# Mutational analysis of a nanobody against the antirestriction protein ArdA

The binder, a 120-residue nanobody, covered a surface of ArdA from Bacillota made up of several strands, a short helix and neighbouring loops, where aromatic rings lay among acidic side chains. All structures were computed, and the effect of each mutation was deduced from the modelled interface rather than measured.

Target sequence (possibly a single domain): MVDDMRVYIANLGKYNEGELVGDWFSFPIDEEDVAERIGLNSYYEEYAVHETDNFPIEIGEYISIEELNEMYDMICELPDYITDALDEFVSYYGSLEEVYEYKDEIY

Starting binder sequence: EVQLAESGGGLVEPGGSLRLSCAASGRISSYHLMGWGRQAPGKQRELVATINSGGIGNYVDSVKGRFTISRDNAKNTVYLQMNSLKPEDTAVYYCNAIDPRDGSDYDESWGQGTQVTVSS

This is the structural model for those sequences.
Amino acid sequence: MVDDMRVYIANLGKYNEGELVGDWFSFPIDEEDVAERIGLNSYYEEYAVHETDNFPIEIGEYISIEELNEMYDMICELPDYITDALDEFVSYYGSLEEVYEYKDEIY
Amino acid sequence: EVQLAESGGGLVEPGGSLRLSCAASGRISSYHLMGWGRQAPGKQRELVATINSGGIGNYVDSVKGRFTISRDNAKNTVYLQMNSLKPEDTAVYYCNAIDPRDGSDYDESWGQGTQVTVSS
């Protein structure tokens, strides 16, 4: 379920230079681990999500690791009947934050 | 183990356009990323563009705004539309299927390539 969520994070500077450098990360994502594994530093600061796996809703390519972990935390507090159809609930309520806010009142 | 066959290369004048196609023998929907790379004479192969399973394309800086990658999973085909071609784009172009796995490395399959030559 949430244990199977992964995102593929690419080093953008390397990508723009013609080299695919990136890896899959499971949640919660450790920012230092990302920097170590895909070579982020003061010269190569930027990254992007180029693919997802088992992620229950669409996410932006340039979402931050902090935002990803916040989404993970919200999803972990949702009951299975919501997470099994999370994209539908997000579409209905407008955002993951709204779904999370109303989770105890959803019919 | 997917077999990839590139086509659509040729000789074109600077500023011209070409559309490359990559036919796959296996289901490209089984791969998270499909892409194009190129290798110019005397250079290492470099990435050009990738497209994810949701159809979102990404491009290296040297081709942004000029090249467009697309995929048609039903036809098992990946395309690269190349506009505003420059002599620096001269290379053998390779389609690849990318399955990013464990670690910083990834599995990939490459085709045999199609020659693109941009010259007056």
């Amino acid at each position: 379920m949430v244990d199977d969520m992964r995102v593929y994070i690419a080093n953008l500077g390397k990508y723009n230079e013609g080299e695919l450098v990136g890896d899959w990360f499971s949640f919660p994502i450790d920012e230092e681990d990302v920097a170590e594994r895909i070579g982020l530093n003061s010269y190569y600061e930027e990254y992007a999500v180029h693919e997802t796996d088992n992620f229950p809703i669409e996410i932006g390519e340039y979402i931050s690791i902090e935002e990803l972990n916040e989404m993970y935390d919200m999803i972990c507090e949702l009951p299975d009947y919501i997470t099994d159809a999370l994209d539908e609930f997000v579409s209905y309520y407008g955002s993951l934050e709204e779904v999370y806010e109303y989770k105890d009142e959803i019919y | 183990e997917v077999q990839l066959a590139e086509s659509g290369g040729g000789l074109v004048e600077p500023g011209g356009s070409l559309r490359l196609s990559c036919a796959a023998s296996g289901r490209i929907s089984s791969y998270h990323l499909m892409g194009w790379g190129r290798q110019a004479p005397g250079k290492q192969r470099e990435l050009v563009a990738t497209i994810n399973s949701g159809g979102i394309g990404n491009y290296v800086d040297s081709v942004k705004g000029r090249f467009t990658i697309s995929r048609d999973n039903a036809k098992n085909t990946v395309y690269l539309q190349m506009n505003s071609l420059k002599p620096e784009d001269t290379a053998v172009y390779y389609c690849n299927a990318i399955d990013p796995r464990d670690g910083s490395d990834y599995d990939e399959s490459w085709g045999q390539g199609t020659q693109v030559t941009v010259s007056s």

Residues are numbered sequentially along each chain, not by an antibody scheme. In the starting model, the binder's CDR2 loop lay against target Tyr15, His50 and Glu51, with framework residues nearby at the helix. CDR3 covered target Tyr8, Leu20, Asp23 and Trp24, and His32 of CDR1 met target Trp24, Glu51 and Asp53. Each trial was compared with its parent, the best design up to that point.

## Y59Q+R101L

Mutant Y59Q+R101L had greatly diminished predicted binding. In the parent, Tyr59 of CDR2 only grazed target Tyr15 and Asn16, and Arg101 of CDR3 only grazed target Asp23 and Trp24. The variant could not be placed reliably on the target. The pair removed an aromatic ring and a positive charge, but such light contacts did not explain so large a loss.

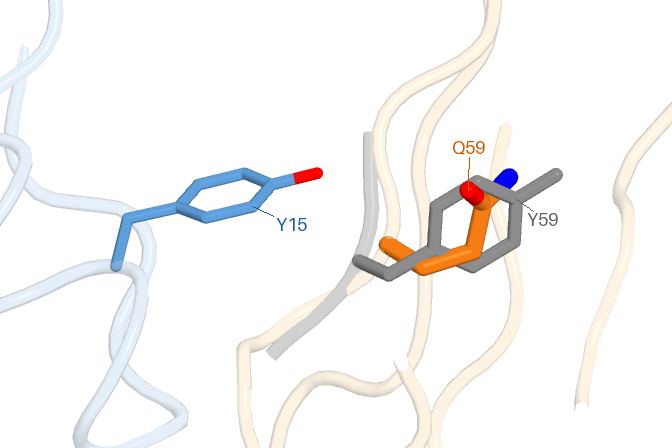
Y59Q near target Tyr15, with the old side chain in gray, the new one in orange and target residues in blue. The close-ups each come from a single predicted structure, whose polar contacts are dashed; a bond that most other predictions lack is treated as absent in the text.

## T50V+R101L

With T50V+R101L, the predicted affinity fell steeply, and no dependable model of the complex emerged. Binder Thr50, in CDR2, had packed against target Tyr15 and hydrogen-bonded to it through both backbone and side chain. Valine has nearly the same shape but no hydroxyl, so it could not supply the side-chain bond. That may have mattered, although R101L could also have been responsible.

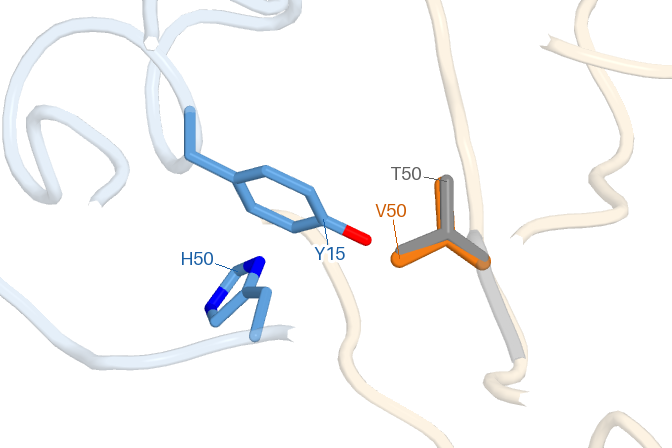
T50V beside target Tyr15 and His50, with the variant superimposed on the parent's pose.

## G103L

Relative to the parent, G103L seemed to disfavor complex formation strongly in the model, leaving the binder's position uncertain. Gly103 of CDR3 had made only marginal contact with target Asp23. Glycine fits tight spaces and permits backbone angles that other residues resist, so leucine may have crowded the site or distorted the loop.

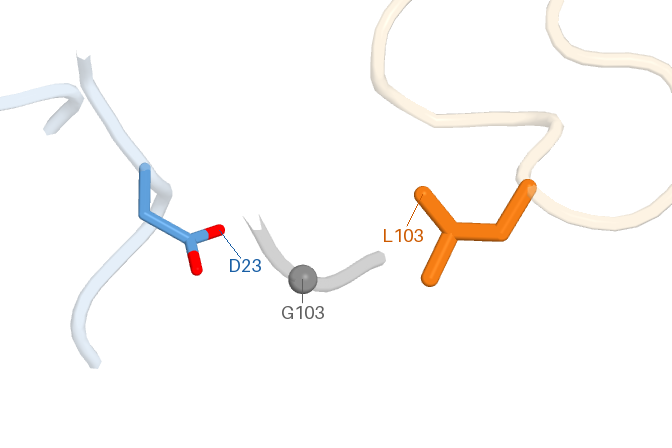
G103L near target Asp23, with the variant superimposed on the parent's pose.

## N52D+S53Y

The N52D+S53Y variant was expected to bind far more weakly than the parent and had no reliable pose. In CDR2, Asn52 had hydrogen-bonded to the backbone of target His50 and packed against Glu51, while Ser53 had bonded to target Glu51 through backbone and hydroxyl. Aspartate brought a negative charge toward that carboxylate, and tyrosine added a rigid ring. Either could have upset the bonding.

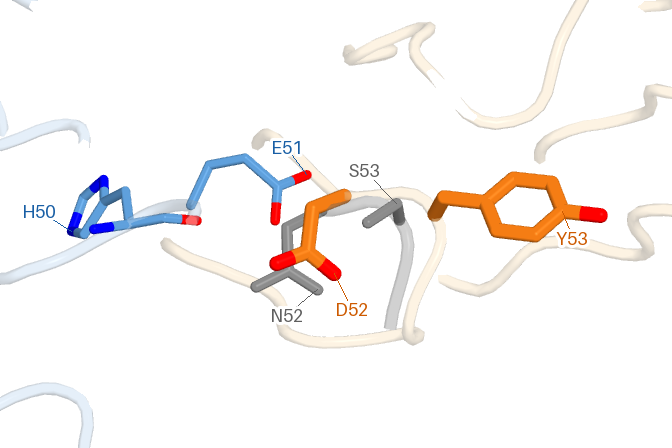
N52D+S53Y beside target His50 and Glu51, with the variant superimposed on the parent's pose.

## P100Q

In silico, P100Q lowered affinity sharply, and the binding mode became uncertain. Pro100 of CDR3 had rested against target Tyr8 and Trp24, with a backbone hydrogen bond to Trp24. A polar amide was probably a poor substitute for a hydrocarbon surface against these aromatic rings.

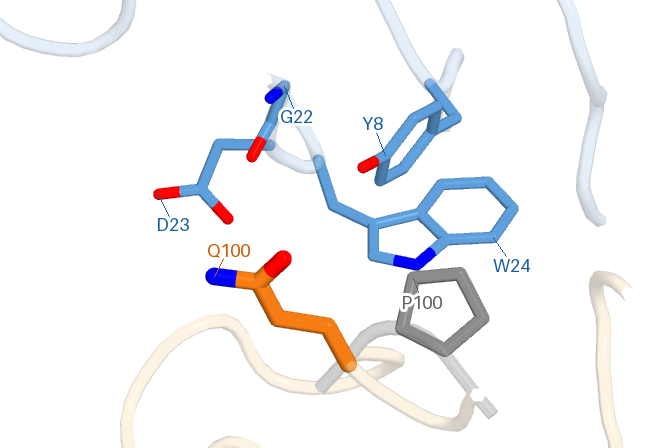
P100Q with target Tyr8, Gly22, Asp23 and Trp24.

## N52F+S104G

Mutant N52F+S104G had diminished predicted binding, again without a trustworthy pose. Phenylalanine could not reproduce the hydrogen bond from binder Asn52 to the backbone of target His50. In CDR3, Ser104 had bonded through its backbone to target Asp23 and through its hydroxyl to the backbone of target Arg37, and glycine lacks that hydroxyl. The trial did not separate the two effects.

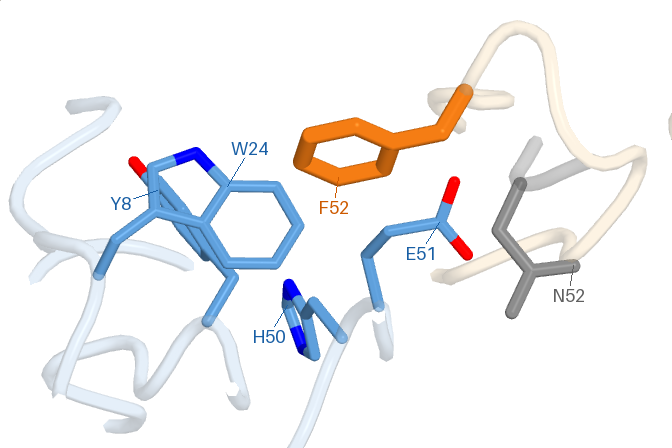
N52F with target Tyr8, Trp24, His50 and Glu51.

## L33V+I56A

With L33V+I56A, the predicted affinity dropped substantially, and the complex could not be modelled with confidence. Leu33 of CDR1 had only brushed target His50, as Ile56 of CDR2 had target Glu61. Both mutations shortened hydrophobic side chains that may have supported the binder's own loops, but the interface contacts did not account for the result.

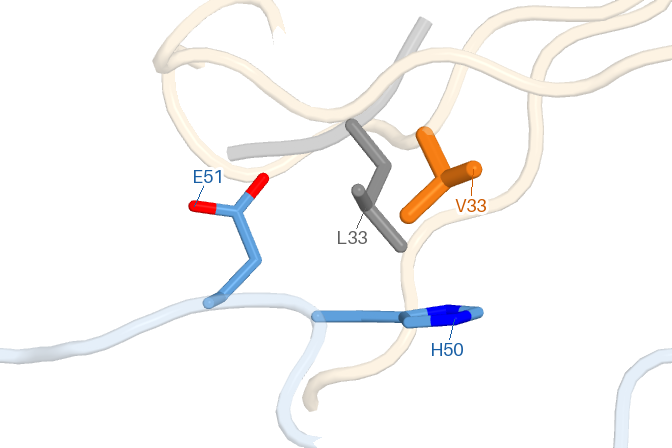
L33V near target His50 and Glu51.

## L33Y+T50G

Relative to the parent, L33Y+T50G appeared to disfavor the modelled complex strongly and gave no settled pose. Glycine removed the side chain with which binder Thr50 had packed against and bonded to target Tyr15. Tyrosine added bulk at binder position 33, where leucine had scarcely reached target His50. Lost bonding and crowding were both plausible causes.

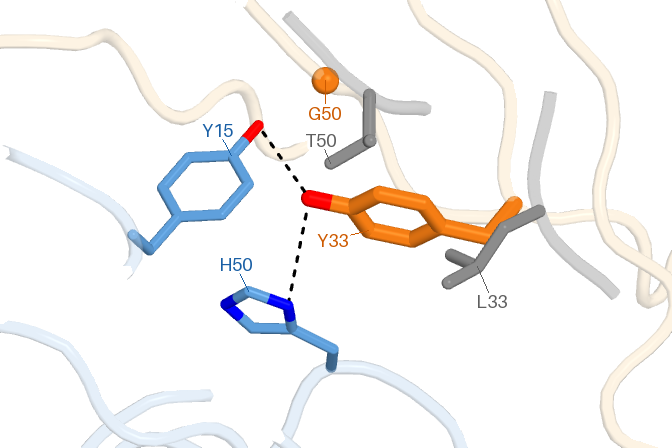
L33Y+T50G beside target Tyr15 and His50.

## P100L+S104G

The P100L+S104G variant was expected to bind more strongly than the parent, and it became the new parent. Like proline, binder Leu100 packed against target Tyr8 and Trp24 and formed a backbone hydrogen bond to Trp24. Gly104 kept the backbone bond to target Asp23 but lost the bond to target Arg37, and binder His32 lost its bond to target Glu51.

The contacts did not explain the gain, which could not be assigned to either mutation alone. Still, the contrast with glutamine suggested that position 100 needed a nonpolar side chain, not necessarily proline.

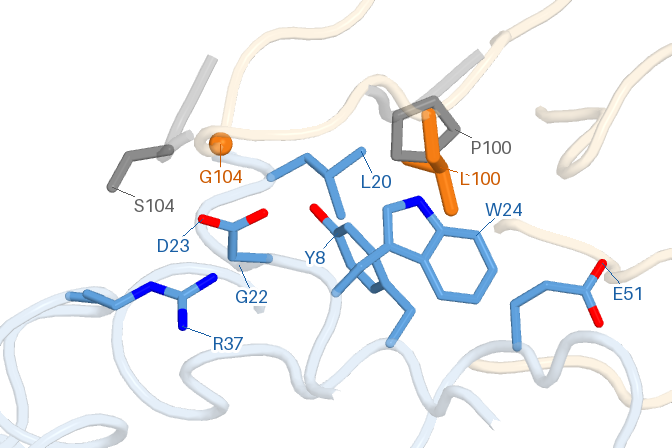
P100L+S104G with target Tyr8, Leu20, Gly22, Asp23, Trp24, Arg37 and Glu51.

## S53H+D102A

In silico, S53H+D102A left affinity about the same, and the parent was retained. Binder His53 kept a side-chain hydrogen bond to target Glu51 and added packing there, as did binder Asn52, but the backbone bond made by Ser53 disappeared. In CDR3, Ala102 gave up the salt bridge between Asp102 and target Arg6 and only skimmed target Asp23 and Trp24. Gains and losses may have cancelled, or each may have been small.

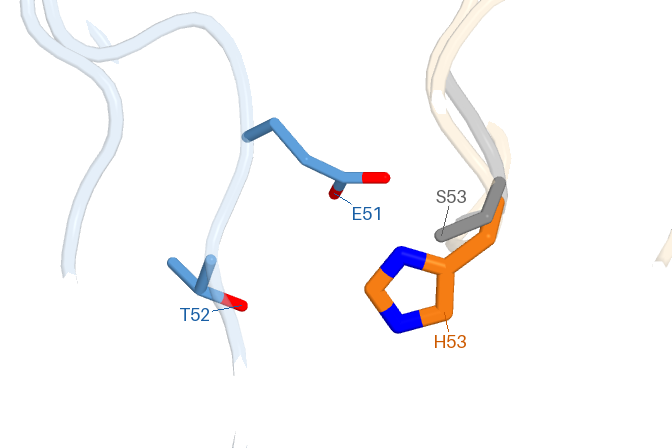
S53H beside target Glu51 and Thr52.

## T50R

Mutant T50R had reduced predicted binding. Binder Arg50 preserved the backbone hydrogen bond to target Tyr15 but lost threonine's side-chain bond and packing. Framework Leu47 also lost its backbone bond to target Gly18. This single mutation suggested that the site suited a compact hydroxyl-bearing residue, consistent with the earlier valine and glycine variants.

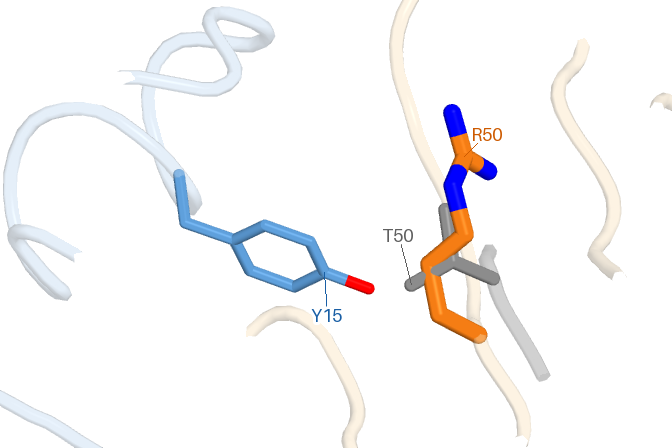
T50R beside target Tyr15.

## N52I+G103F

With N52I+G103F, the predicted affinity fell sharply, and no reliable pose was found. Isoleucine removed the amide that linked binder Asn52 to the backbone of target His50. Phenylalanine replaced Gly103, which in this parent made a backbone hydrogen bond to target Asp23. Given the result with G103L, bulk at position 103 may have been enough to cause the loss.

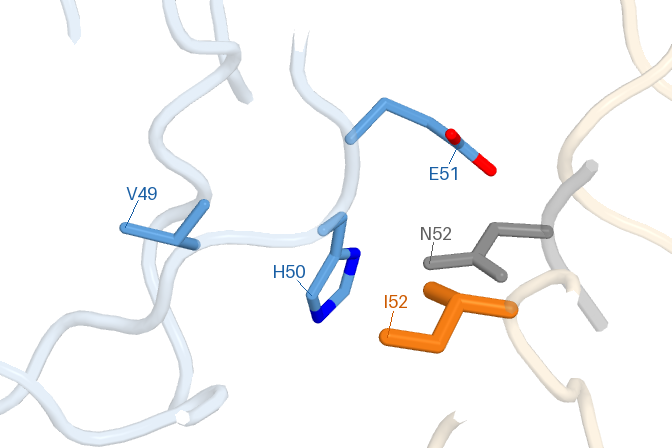
N52I with target Val49, His50 and Glu51.

## H32F+D102Q

Relative to the parent, H32F+D102Q seemed to disfavor complex formation heavily, with no dependable placement in the model. Binder His32 had packed against target Trp24 and Glu51, and Asp102 had formed the salt bridge with target Arg6. Because that bridge had been lost without net cost in S53H+D102A, a wholly nonpolar ring beside Glu51 was a plausible cause, though it was not tested alone.

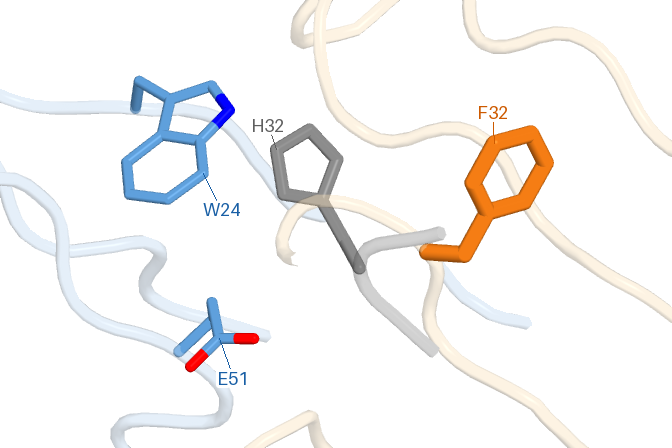
H32F beside target Trp24 and Glu51.

## S53R+G104P

The S53R+G104P variant was predicted to bind more tightly than the parent and replaced it. Binder Arg53 kept the backbone hydrogen bond to target Glu51, formed salt bridges with target Glu51 and Asp53, and bonded to the backbone of target Thr52. Its long, positively charged side chain thus complemented an acidic patch where serine had engaged only Glu51.

Binder Pro104 packed against target Asp23 in place of glycine's backbone bond. Elsewhere in CDR3, Gly103 lost its bond to Asp23, the backbone bond to target Trp24 passed from Leu100 to Arg101, and Tyr106 gained a bond to the backbone of target Leu20. Binder Asn52 also regained packing against Glu51. Both charge pairing and a stiffer loop may have contributed.

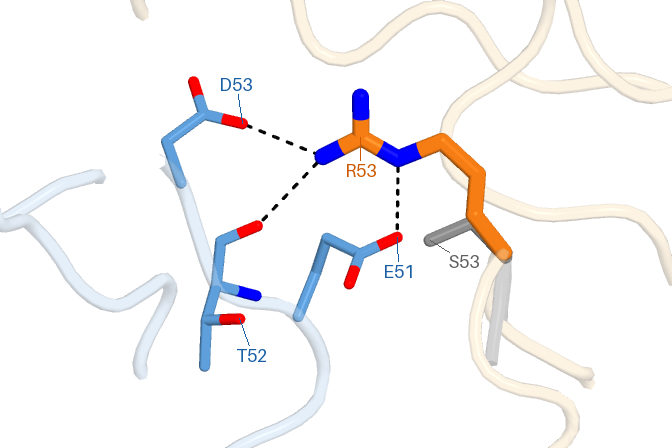
S53R with target Glu51, Thr52 and Asp53.

## T50Y+G103W

In silico, T50Y+G103W lowered affinity severely and left the pose undetermined. Tyrosine carries its hydroxyl much farther out than threonine and probably could not reproduce the side-chain bond from binder Thr50 to target Tyr15. Tryptophan replaced Gly103, which had lightly touched target Asp23 and Trp24. Both positions had already responded poorly to larger residues.

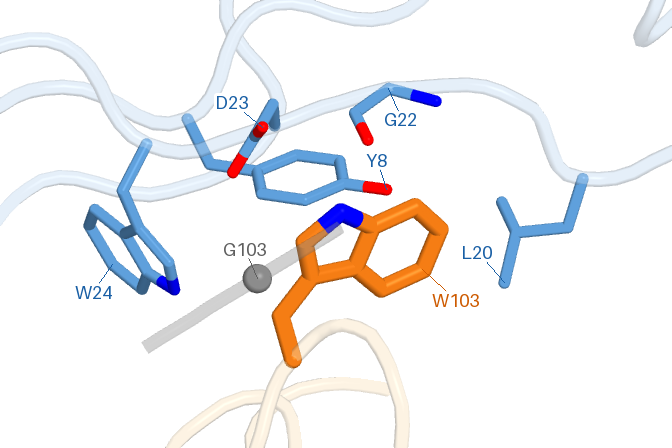
G103W with target Tyr8, Leu20, Gly22, Asp23 and Trp24.

## N58F

Mutant N58F had enhanced predicted binding and was carried forward as the parent. Asn58 of CDR2 had packed against target Tyr15 and His50, with a backbone hydrogen bond to Tyr15 and a side-chain bond to target Glu61. Phe58 retained the packing and backbone bond and now lay against Glu61 as well. A broad ring against this partly aromatic surface apparently outweighed the lost polar bond.

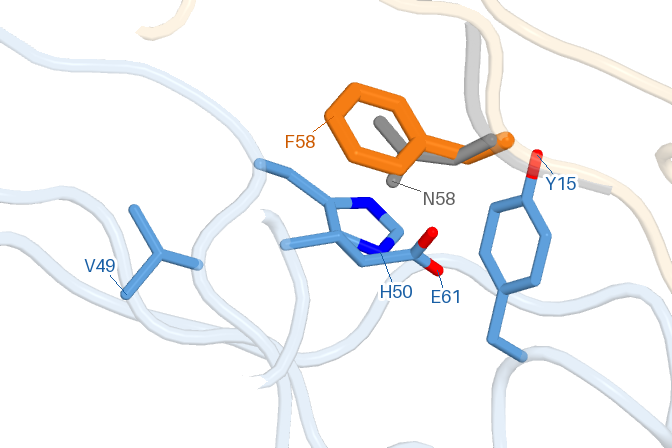
N58F with target Tyr15, Val49, His50 and Glu61.

## F58A

With F58A, the predicted affinity fell, and Phe58 was kept. Binder Ala58 still bonded to and packed against target Tyr15 but no longer reached target His50 or Glu61. Added packing by binder Thr50 on Tyr15 did not compensate. This supported the inference that the benefit of phenylalanine came from the surface its ring covered.

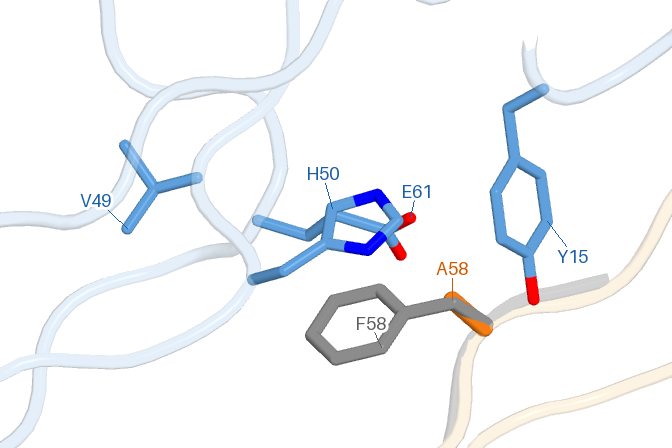
F58A with target Tyr15, Val49, His50 and Glu61.

## Resulting design

The best design carried S53R+N58F+P100L+S104P relative to the start. Its predicted binding was far stronger than that of the starting nanobody, and its interface was modelled with confidence.

Final binder sequence: EVQLAESGGGLVEPGGSLRLSCAASGRISSYHLMGWGRQAPGKQRELVATINRGGIGFYVDSVKGRFTISRDNAKNTVYLQMNSLKPEDTAVYYCNAIDLRDGPDYDESWGQGTQVTVSS

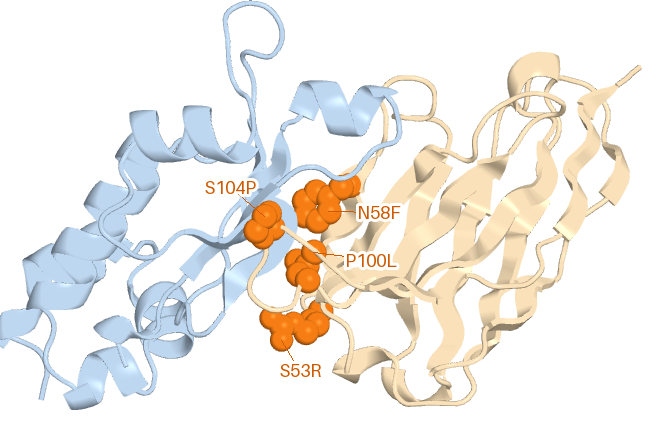
The whole final complex, with the target in pale blue, the binder in pale orange and side chains that differ from the start as orange spheres.

## Interface preferences of ArdA

In CDR2, the predictions favored a compact hydroxyl-bearing residue at binder position 50, facing target Tyr15, and an aromatic ring at position 58, spanning target Tyr15, His50 and Glu61. Single mutations supported both preferences. Paired mutations pointed to keeping Asn52, which bonded to the backbone of target His50, and to a long cationic side chain at position 53, reaching target Glu51 and Asp53.

In CDR3, they favored a nonpolar residue at binder position 100 against target Tyr8 and Trp24, glycine at 103 and, less certainly, proline at 104 against target Asp23. The salt bridge from binder Asp102 to target Arg6 remained but was not shown to be essential. Binder His32, Leu47, Val60, Asp61, Ile98 and Tyr106 also contacted the target, though none was tested individually.

The predictions argued against bulk at binder positions 50 and 103, a polar amide at 100 and truncation at 58. Every variant that replaced Asn52, Leu33 or Arg101 also fared worse, although always alongside another mutation. Light contact with this target was therefore no assurance that a binder residue could be changed freely.